# Minibinder mutations against a Gemmiger formicilis GLUG motif protein

The target was a GLUG motif-containing protein from Gemmiger formicilis, or possibly one domain of it. The site consisted of loops and short strands near its N-terminus, where a 72-residue minibinder lay with one helix and a neighbouring strand.

Target sequence: MNTNTTFDKWKPVGTLNRPFIGTFDGDGHTIRGLYVNVNENYVGLFGCVGAGGTVKNVTIADSYVSGKVNVGGICGLNNGGTVENCTSGCTVKGTGNAVGGICGSNQRGDHVGRVLNCHNTGKVSGKNRIGGVCGGGDDSTNCYYLDTSAETSKGGTAKTAAEFKSDYVAYLLQQALNDAAPGTTAAQVWGQRIGTDDYPVLSSDAAYTVYKPLKSALGKHRPPKTITLTSRHAP

Starting binder: MKKKKVKEVKFNASEKELFSKLILKALKFMQEAVQEAQEKGYVKLRLKAEKDENGKPSLVPVIEIIKNKKKK

Here is the predicted structure of the unmutated complex.
């Protein structure tokens, strides 16, 4: 029944009735070989993330996730939780509605669900409400998707392959973190070795640091080796 | 056994590829326990890369339950 690399017994963490409400920190690691092909709703690495829950700092690559409704690479449904600093190249397929590269749906409740600072480069297909980042629900914040990942999208900002290969998307991702911590220098979460990495990656290594692009059309190429000033006092 | 925190990474490309294959096995271990752990307190899940006494790389799931409900 299973193909060459199948995990048909992967049970998404958190269900609609008992959502994940803790913290998952992937510590910048990459999950590869996640293979799910089920006839179920709320499918992804996580099924449902509830209020108080956080999923962060994880990459999914070389993976395949298929379900019915509310299907995503990272989570099926974010219902009042937080999904941040995640990235996926996962192929995501739904036979029903609400299919997204990161989350199937991002729902506001009494606690506003947040999907922020993520990107998707994986293919997304479904019946209706297809998104490069989120398929349905509320929009994401500072999230990007490869413009060939989905023909239509609710939420997130489409970027070309050239923009993803440049320092542009990595800069936008990291700058949002810097802006969210006024008066301090945020730790590096996003980086990219231009010419080597096709997409932004989760790395605090100085070799991956991206600088503010100097060209008027951001993302053309790396700026000179000049330390870029942010809205904070950086050396 | 535990030498260092996560992030003390001196792993070559082959070892990093191994971690990518091991991560799902580590998460599988945590999968069924998470629901019960959440009834007991706030759950923090973290993946920890380390080497054993023989220098063999491993990826260890860490589950921490915080009994103080003020920590979310």
């Amino acid at each position: 029944m299973n193909t060459n690399t199948t995990f048909d017994k992967w049970k998404p963490v958190g269900t609609l009735n008992r959502p994940f409400i803790g913290t998952f920190d992937g510590d910048g690691h990459t999950i590869r070989g996640l293979y799910v092909n089920v006839n179920e709703n709320y499918v992804g690495l996580f099924g449902c993330v509830g209020a108080g829950g956080t999923v962060k700092n994880v990459t999914i690559a070389d993976s395949y996730v298929s379900g019915k409704v509310n299907v995503g690479g990272i989570c099926g449904l974010n219902n009042g939780g937080t999904v941040e600093n995640c990235t996926s190249g996962c192929t995501v397929k739904g036979t029903g509605n609400a299919v997204g590269g990161i989350c199937g749906s991002n729902q506001r409740g009494d606690h506003v669900g947040r999907v922020l600072n993520c990107h998707n480069t994986g293919k997304v297909s479904g019946k209706n409400r297809i998104g490069g980042v989120c398929g349905g629900g509320d929009d994401s914040t500072n999230c990007y998707y490869l413009d060939t990942s989905a023909e239509t999208s609710k939420g997130g900002t489409a970027k070309t392959a050239a923009e993803f290969k440049s320092d542009y998307v990595a800069y936008l991702l990291q700058q949002a973190l810097n802006d969210a911590a006024p008066g301090t220098t945020a730790a590096q979460v996003w980086g990219q070795r231009i010419g080597t990495d096709d997409y932004p990656v989760l790395s605090s290594d100085a070799a991956y640091t991206v600088y503010k692009p100097l060209k008027s059309a951001l993302g053309k190429h790396r700026p000179p080796k000049t330390i870029t000033l942010t809205s904070r006092h950086a050396p | 056994m535990k030498k260092k925190k996560v992030k003390e990474v001196k792993f070559n490309a082959s070892e990093k590829e191994l971690f990518s294959k091991l991560i799902l096995k580590a998460l599988k271990f945590m999968q069924e326990a998470v629901q019960e752990a959440q009834e007991k307190g706030y759950v923090k899940l973290r993946l920890k890369a380390e080497k054993d006494e023989n220098g063999k790389p491993s990826l260890v799931p860490v589950i921490e339950i915080i009994k103080n409900k003020k920590k979310k």

Nothing was measured experimentally: all structures and binding effects are computed predictions. Each step mutated the baseline, meaning the best design so far, and was compared with it.

## The helix and strand, from target Trp10 to His29

Step 1 made E39D in the binder's helix, where Glu39 formed a salt bridge with target Arg18. The mutation was expected to help and entered the baseline. Asp39 kept the bridge, and new hydrogen bonds joined binder Gln35 to target Arg18 and binder Tyr42 to target Gly52. The shorter acid may have let its neighbours settle closer.

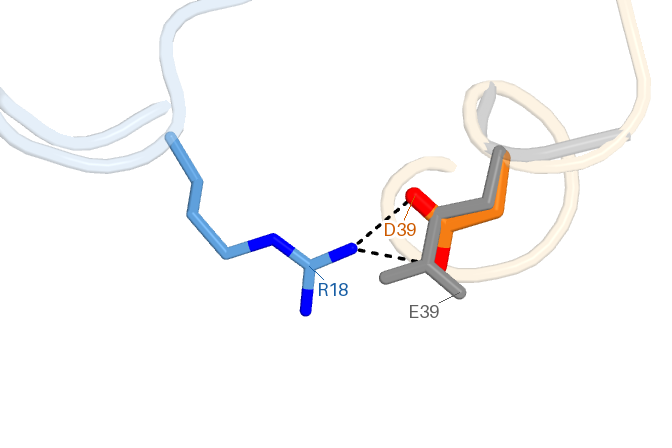
E39D beside target Arg18, with the old side chain gray, the new one orange and the target blue. These views use one predicted model apiece and draw its polar contacts as dashes; the discussion ignores those that don't recur across predictions.

Step 2 combined L24I, Q35L and L47M. In the helix, Leu24 lay against target Asp8, Trp10, Ile31, Gly33 and Leu34, while Gln35 hydrogen-bonded to target Arg18; in the strand, Leu47 touched target His29. Predicted binding was about the same, so the baseline stayed. Ile24 kept most of its contacts, but Leu35 and Met47 only grazed the target. The binder shifted, and gains at target Asp8 and Arg32 perhaps offset lost packing on target Phe20 and Phe24.

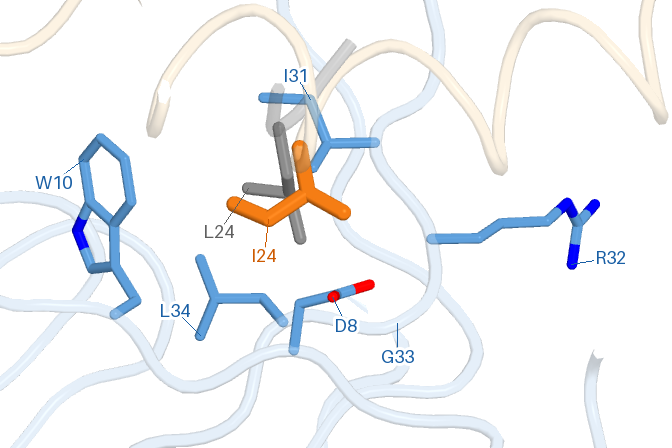
L24I with target Asp8, Trp10 and Ile31 through Leu34.

Step 3 introduced L27Y, Q35E and L45Y. Helix residue Leu27 rested on target Trp10 and Phe24, and Gln35 on target Arg18. Strand residue Leu45 covered target Phe20 and Phe24 and paired its backbone with target Thr23 and Asp25. This design was predicted to bind far worse and could not be placed reliably. Two tyrosines may have crowded the hydrophobic patch, though no mutation was tested separately.

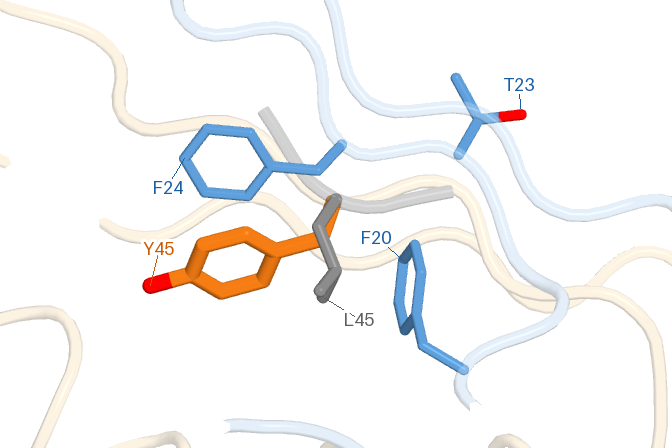
L45Y with target Phe20, Thr23 and Phe24.

## The helix along the target's Lys11 to Gly22 loop

Step 4 was Q38L alone. Binder Gln38 hydrogen-bonded to the backbone of target Pro19, Ile21 and Gly22 and leaned on target Phe20. The change was expected to reduce affinity sharply, and no dependable binding geometry emerged. Leucine has no amide, so it probably left those backbone groups without a partner.

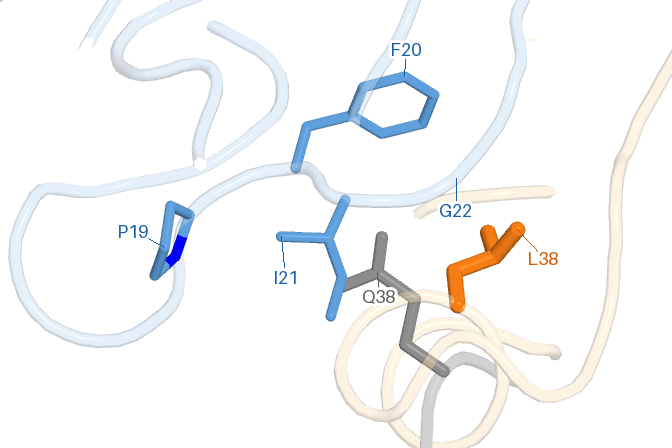
Q38L with target Pro19, Phe20, Ile21 and Gly22.

Step 5 shortened two helix residues with Q31N and Q35N. Gln31 touched target Trp10 and Lys11 and hydrogen-bonded to the latter's backbone, while Gln35 engaged target Arg18. The pair was expected to enhance affinity and was carried forward. Asn31 kept the backbone bond and now packed on target Val13; Asn35 kept its packing and backbone hydrogen bond with target Arg18. Shorter amides may have fitted this loop with less lost flexibility, but their separate contributions were unknown.

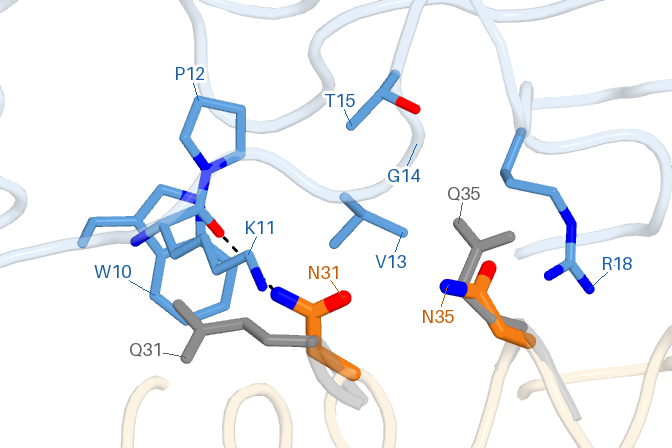
Q31N and Q35N with target Trp10 through Thr15, and Arg18.

In step 6, N35M replaced the binder asparagine lying against target Arg18. Predicted binding became much worse. Met35 retained the Arg18 contacts and reached target Gly14, while binder Leu45 lost target Phe20. The contacts did not clearly explain so large a drop, and polarity alone was a doubtful reason, since step 2 had tolerated leucine here.

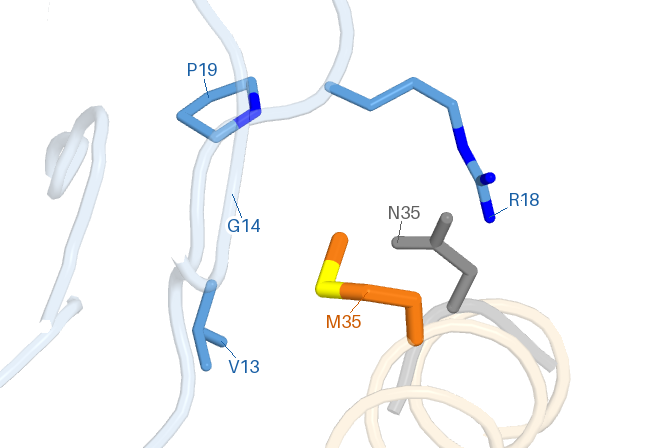
N35M with target Val13, Gly14, Arg18 and Pro19.

## The length of the helix and its flanking strand

Step 7 brought together F19N, L27Q and Q38N in the helix. Phe19 touched target His29, Leu27 sat on target Trp10, Phe24 and Ile31, and Gln38 bonded to the target backbone at Pro19, Ile21 and Gly22. The set was expected to hurt badly, and the binder's position became uncertain. Polar groups likely suited the hydrophobic contacts poorly, and Asn38 may have been too short to reach the backbone.

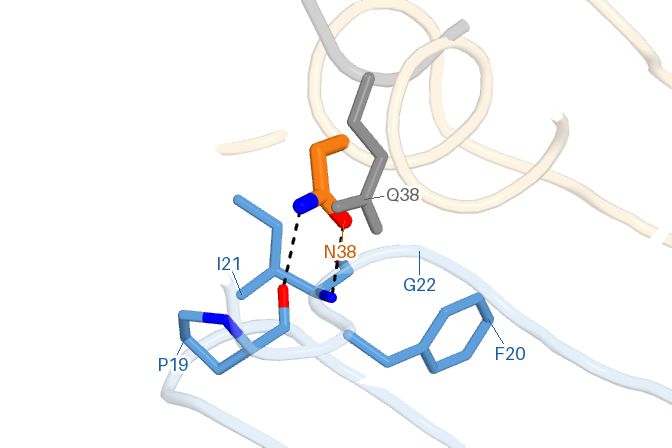
Q38N with target Pro19 through Gly22.

Step 8 paired V34I in the helix with A49K in the strand. Val34 packed on target Phe20, and Ala49 just brushed target His29. The result was predicted to bind far worse. Ile34 met target Val13 instead, Lys49 found no lasting partner, and the binder moved, separating its Leu24 from target Trp10 and its Leu27 from target Phe24. That loss of central packing was a plausible cause.

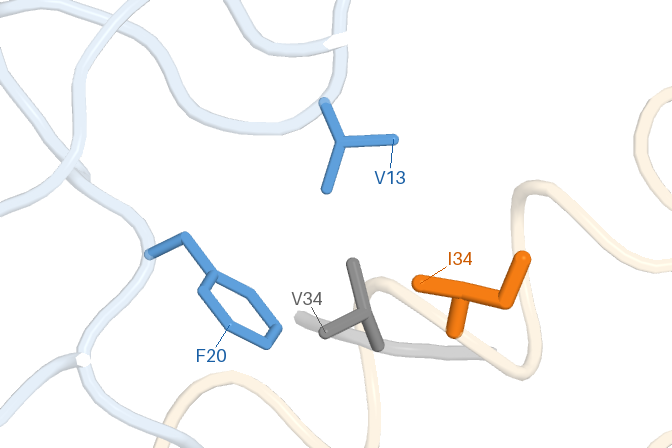
V34I with target Val13 and Phe20.

Step 9 tried F19I, K28A and A49V. Binder Phe19 lay on target His29, which Ala49 also grazed, and binder Lys28 had only slight contact with target Trp10. Together the mutations were expected to reduce affinity. Ile19 still met target His29 and Ala28 packed on target Trp10, but Val49 made no stable contact. Binder Leu24 lost target Leu34 and binder Leu27 lost target Ile31, which may have outweighed gains elsewhere.

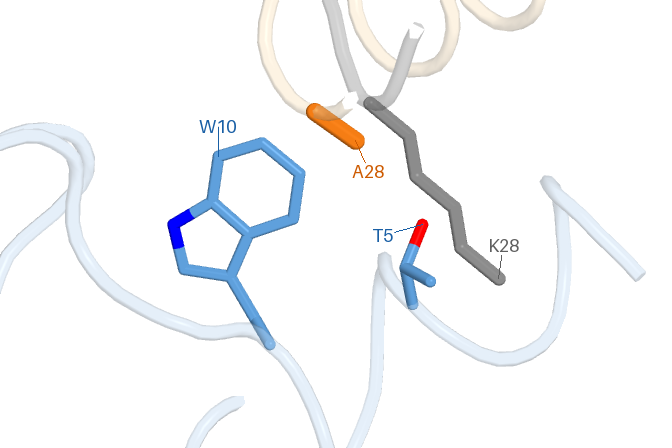
K28A with target Thr5 and Trp10.

Step 10 comprised N35H, Q38R and A49K. The binder's Asn35 contacted target Arg18, its Gln38 held the target's loop backbone, and its Ala49 skimmed target His29. A large loss of affinity was predicted. In a shifted complex, His35 still engaged target Arg18 and Lys49 had no steady partner. Arg38 gave up the backbone bonds and placed a positive charge near target Arg18, both probably unfavorable.

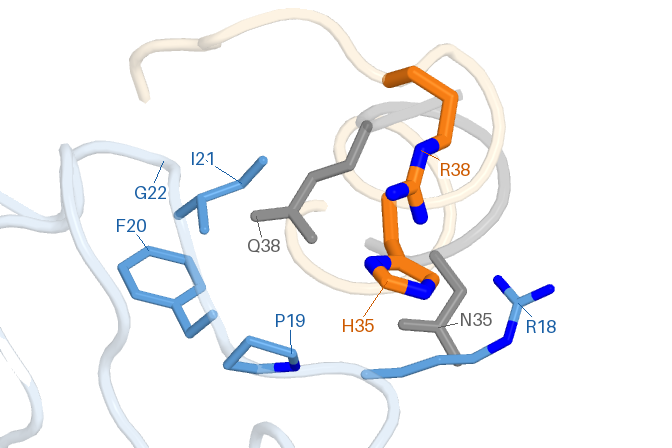
Q38R and N35H with target Arg18 through Gly22.

## Packing around target Phe20, Phe24 and His29

Step 11 made I23M in the helix and V43I and L47V in the strand. Ile23 touched target Thr30 and Ile31, Val43 paired its backbone with target Thr23, and Leu47 lay on target Phe24 and His29. This design was predicted to bind better and became the baseline. Met23 added target His29, Ile43 added target Phe20, and Val47 kept only target His29. Binder Leu27 traded target Ile31 for target Val13 and Leu45. The hydrophobic surfaces probably fitted better as a group.

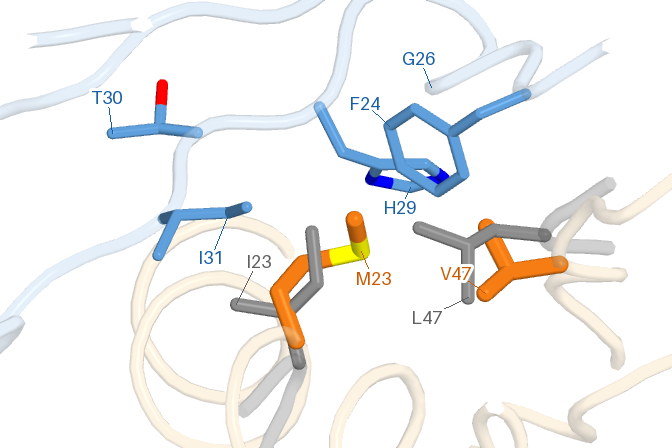
I23M and L47V with target Phe24, Gly26, His29, Thr30 and Ile31.

Step 12 combined V34I and N35M. Binder Val34 now only brushed target Val13 and Phe20, and Asn35 lay against target Arg18. The combination was expected to hurt. Ile34 packed on both its neighbours and Met35 reached target Gly14, but binder Leu27 and Asn31 lost target Val13. The added bulk may have displaced useful contacts.

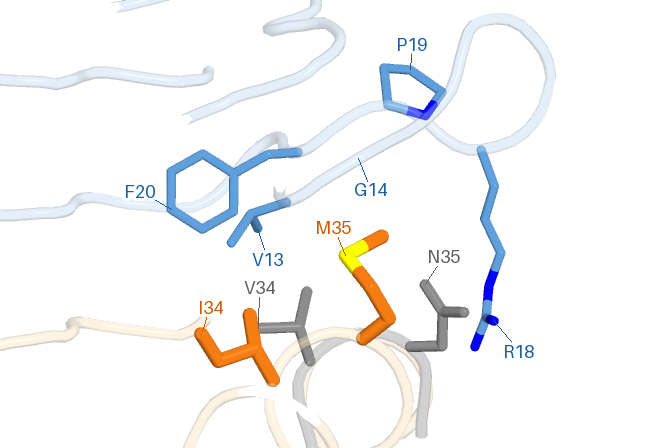
N35M and V34I with target Val13, Gly14, Arg18, Pro19 and Phe20.

## The helix and strand beside the target's loop

Step 13, D39E, restored the original residue where binder Asp39 formed a salt bridge with target Arg18. It was expected to reduce affinity greatly. Glu39 formed the bridge too, so the contacts offered no explanation. As in step 1, the shorter acid was preferred, suggesting that geometry mattered beyond charge.

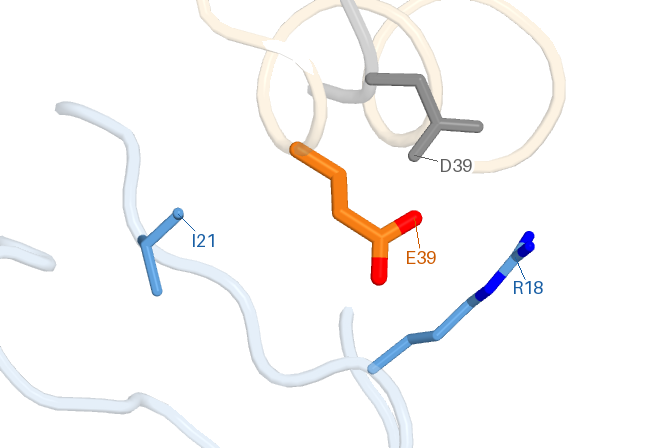
D39E with target Arg18 and Ile21.

Step 14 applied F19V and L45G. Binder Phe19 touched target His29, while binder Leu45 covered target Phe20 and Phe24 and paired with the target's strand. The mutant was predicted to bind much worse. Val19 still reached target His29, but Gly45 scarcely touched the target and lost the pairing. The binder shifted, pulling its Ser20 off target Thr30 and Arg32. Glycine likely both emptied a hydrophobic space and loosened the strand.

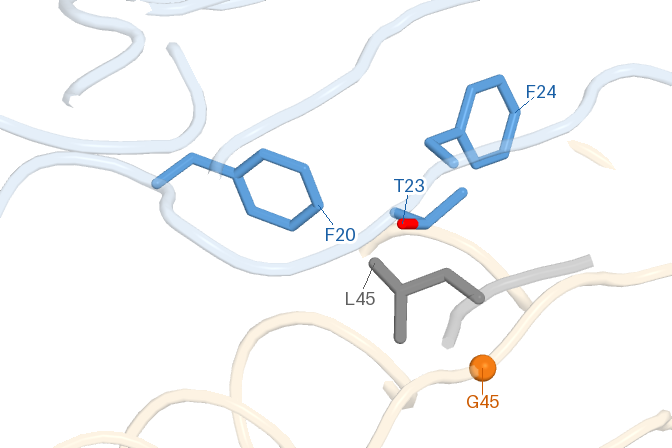
L45G with target Phe20, Thr23 and Phe24.

Step 15 was N31G. Binder Asn31 hydrogen-bonded to the backbone of target Lys11 and packed on target Val13. Removing its side chain was expected to hurt severely, and no reliable complex was found. Glycine could supply neither side-chain contact and may also have destabilized the helix.

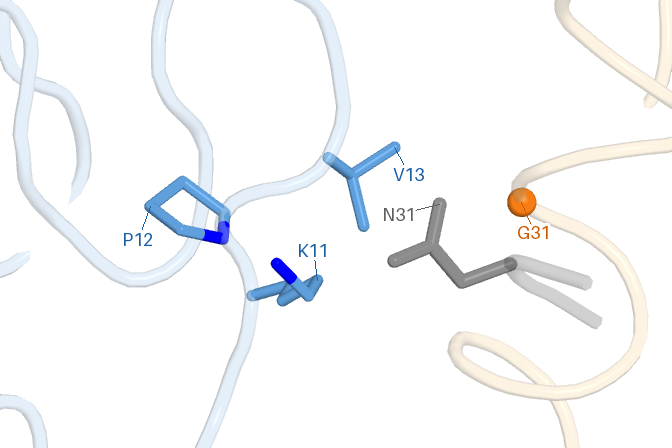
N31G with target Lys11, Pro12 and Val13.

## What the target wants from a binder

The best design came from step 11 and carried I23M, Q31N, Q35N, E39D, V43I and L47V. It was predicted to bind far better than the start, with a confidently modelled interface.

Final binder: MKKKKVKEVKFNASEKELFSKLMLKALKFMNEAVNEAQDKGYIKLRVKAEKDENGKPSLVPVIEIIKNKKKK

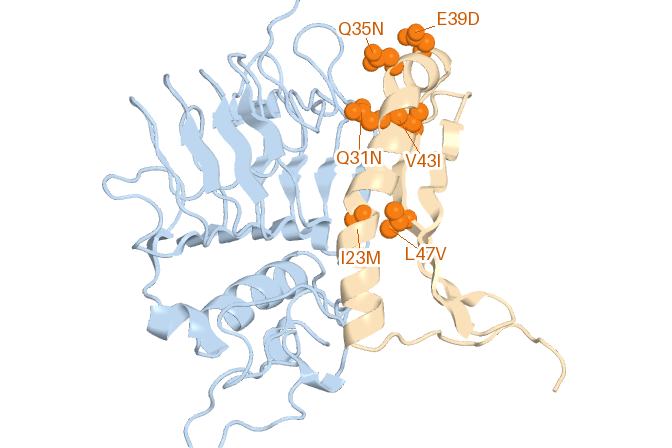
The final complex, with the target pale blue, the binder pale orange and mutated side chains as orange spheres.

The predictions favored an aliphatic centre, with binder Met23, Leu24, Leu27, Ile43 and Leu45 covering target Trp10, Phe20, Phe24 and Ile31, and binder Phe19 and Val47 beside target His29. Binder positions 43 and 45 also paired with the target's strand, and binder Glu17 and Ser20 held target Arg32.

Along the target's loop, they favored polar side chains of particular lengths: asparagine at binder positions 31 and 35, glutamine at 38 for the exposed backbone, and aspartate at 39 for target Arg18.

Single mutations argued against Gly31, Met35, Leu38 and Glu39 in the binder. Evidence from combined mutations, less certain, also disfavored tyrosine or glutamine at 27, isoleucine at 34, asparagine or arginine at 38, tyrosine or glycine at 45, and larger residues at 49.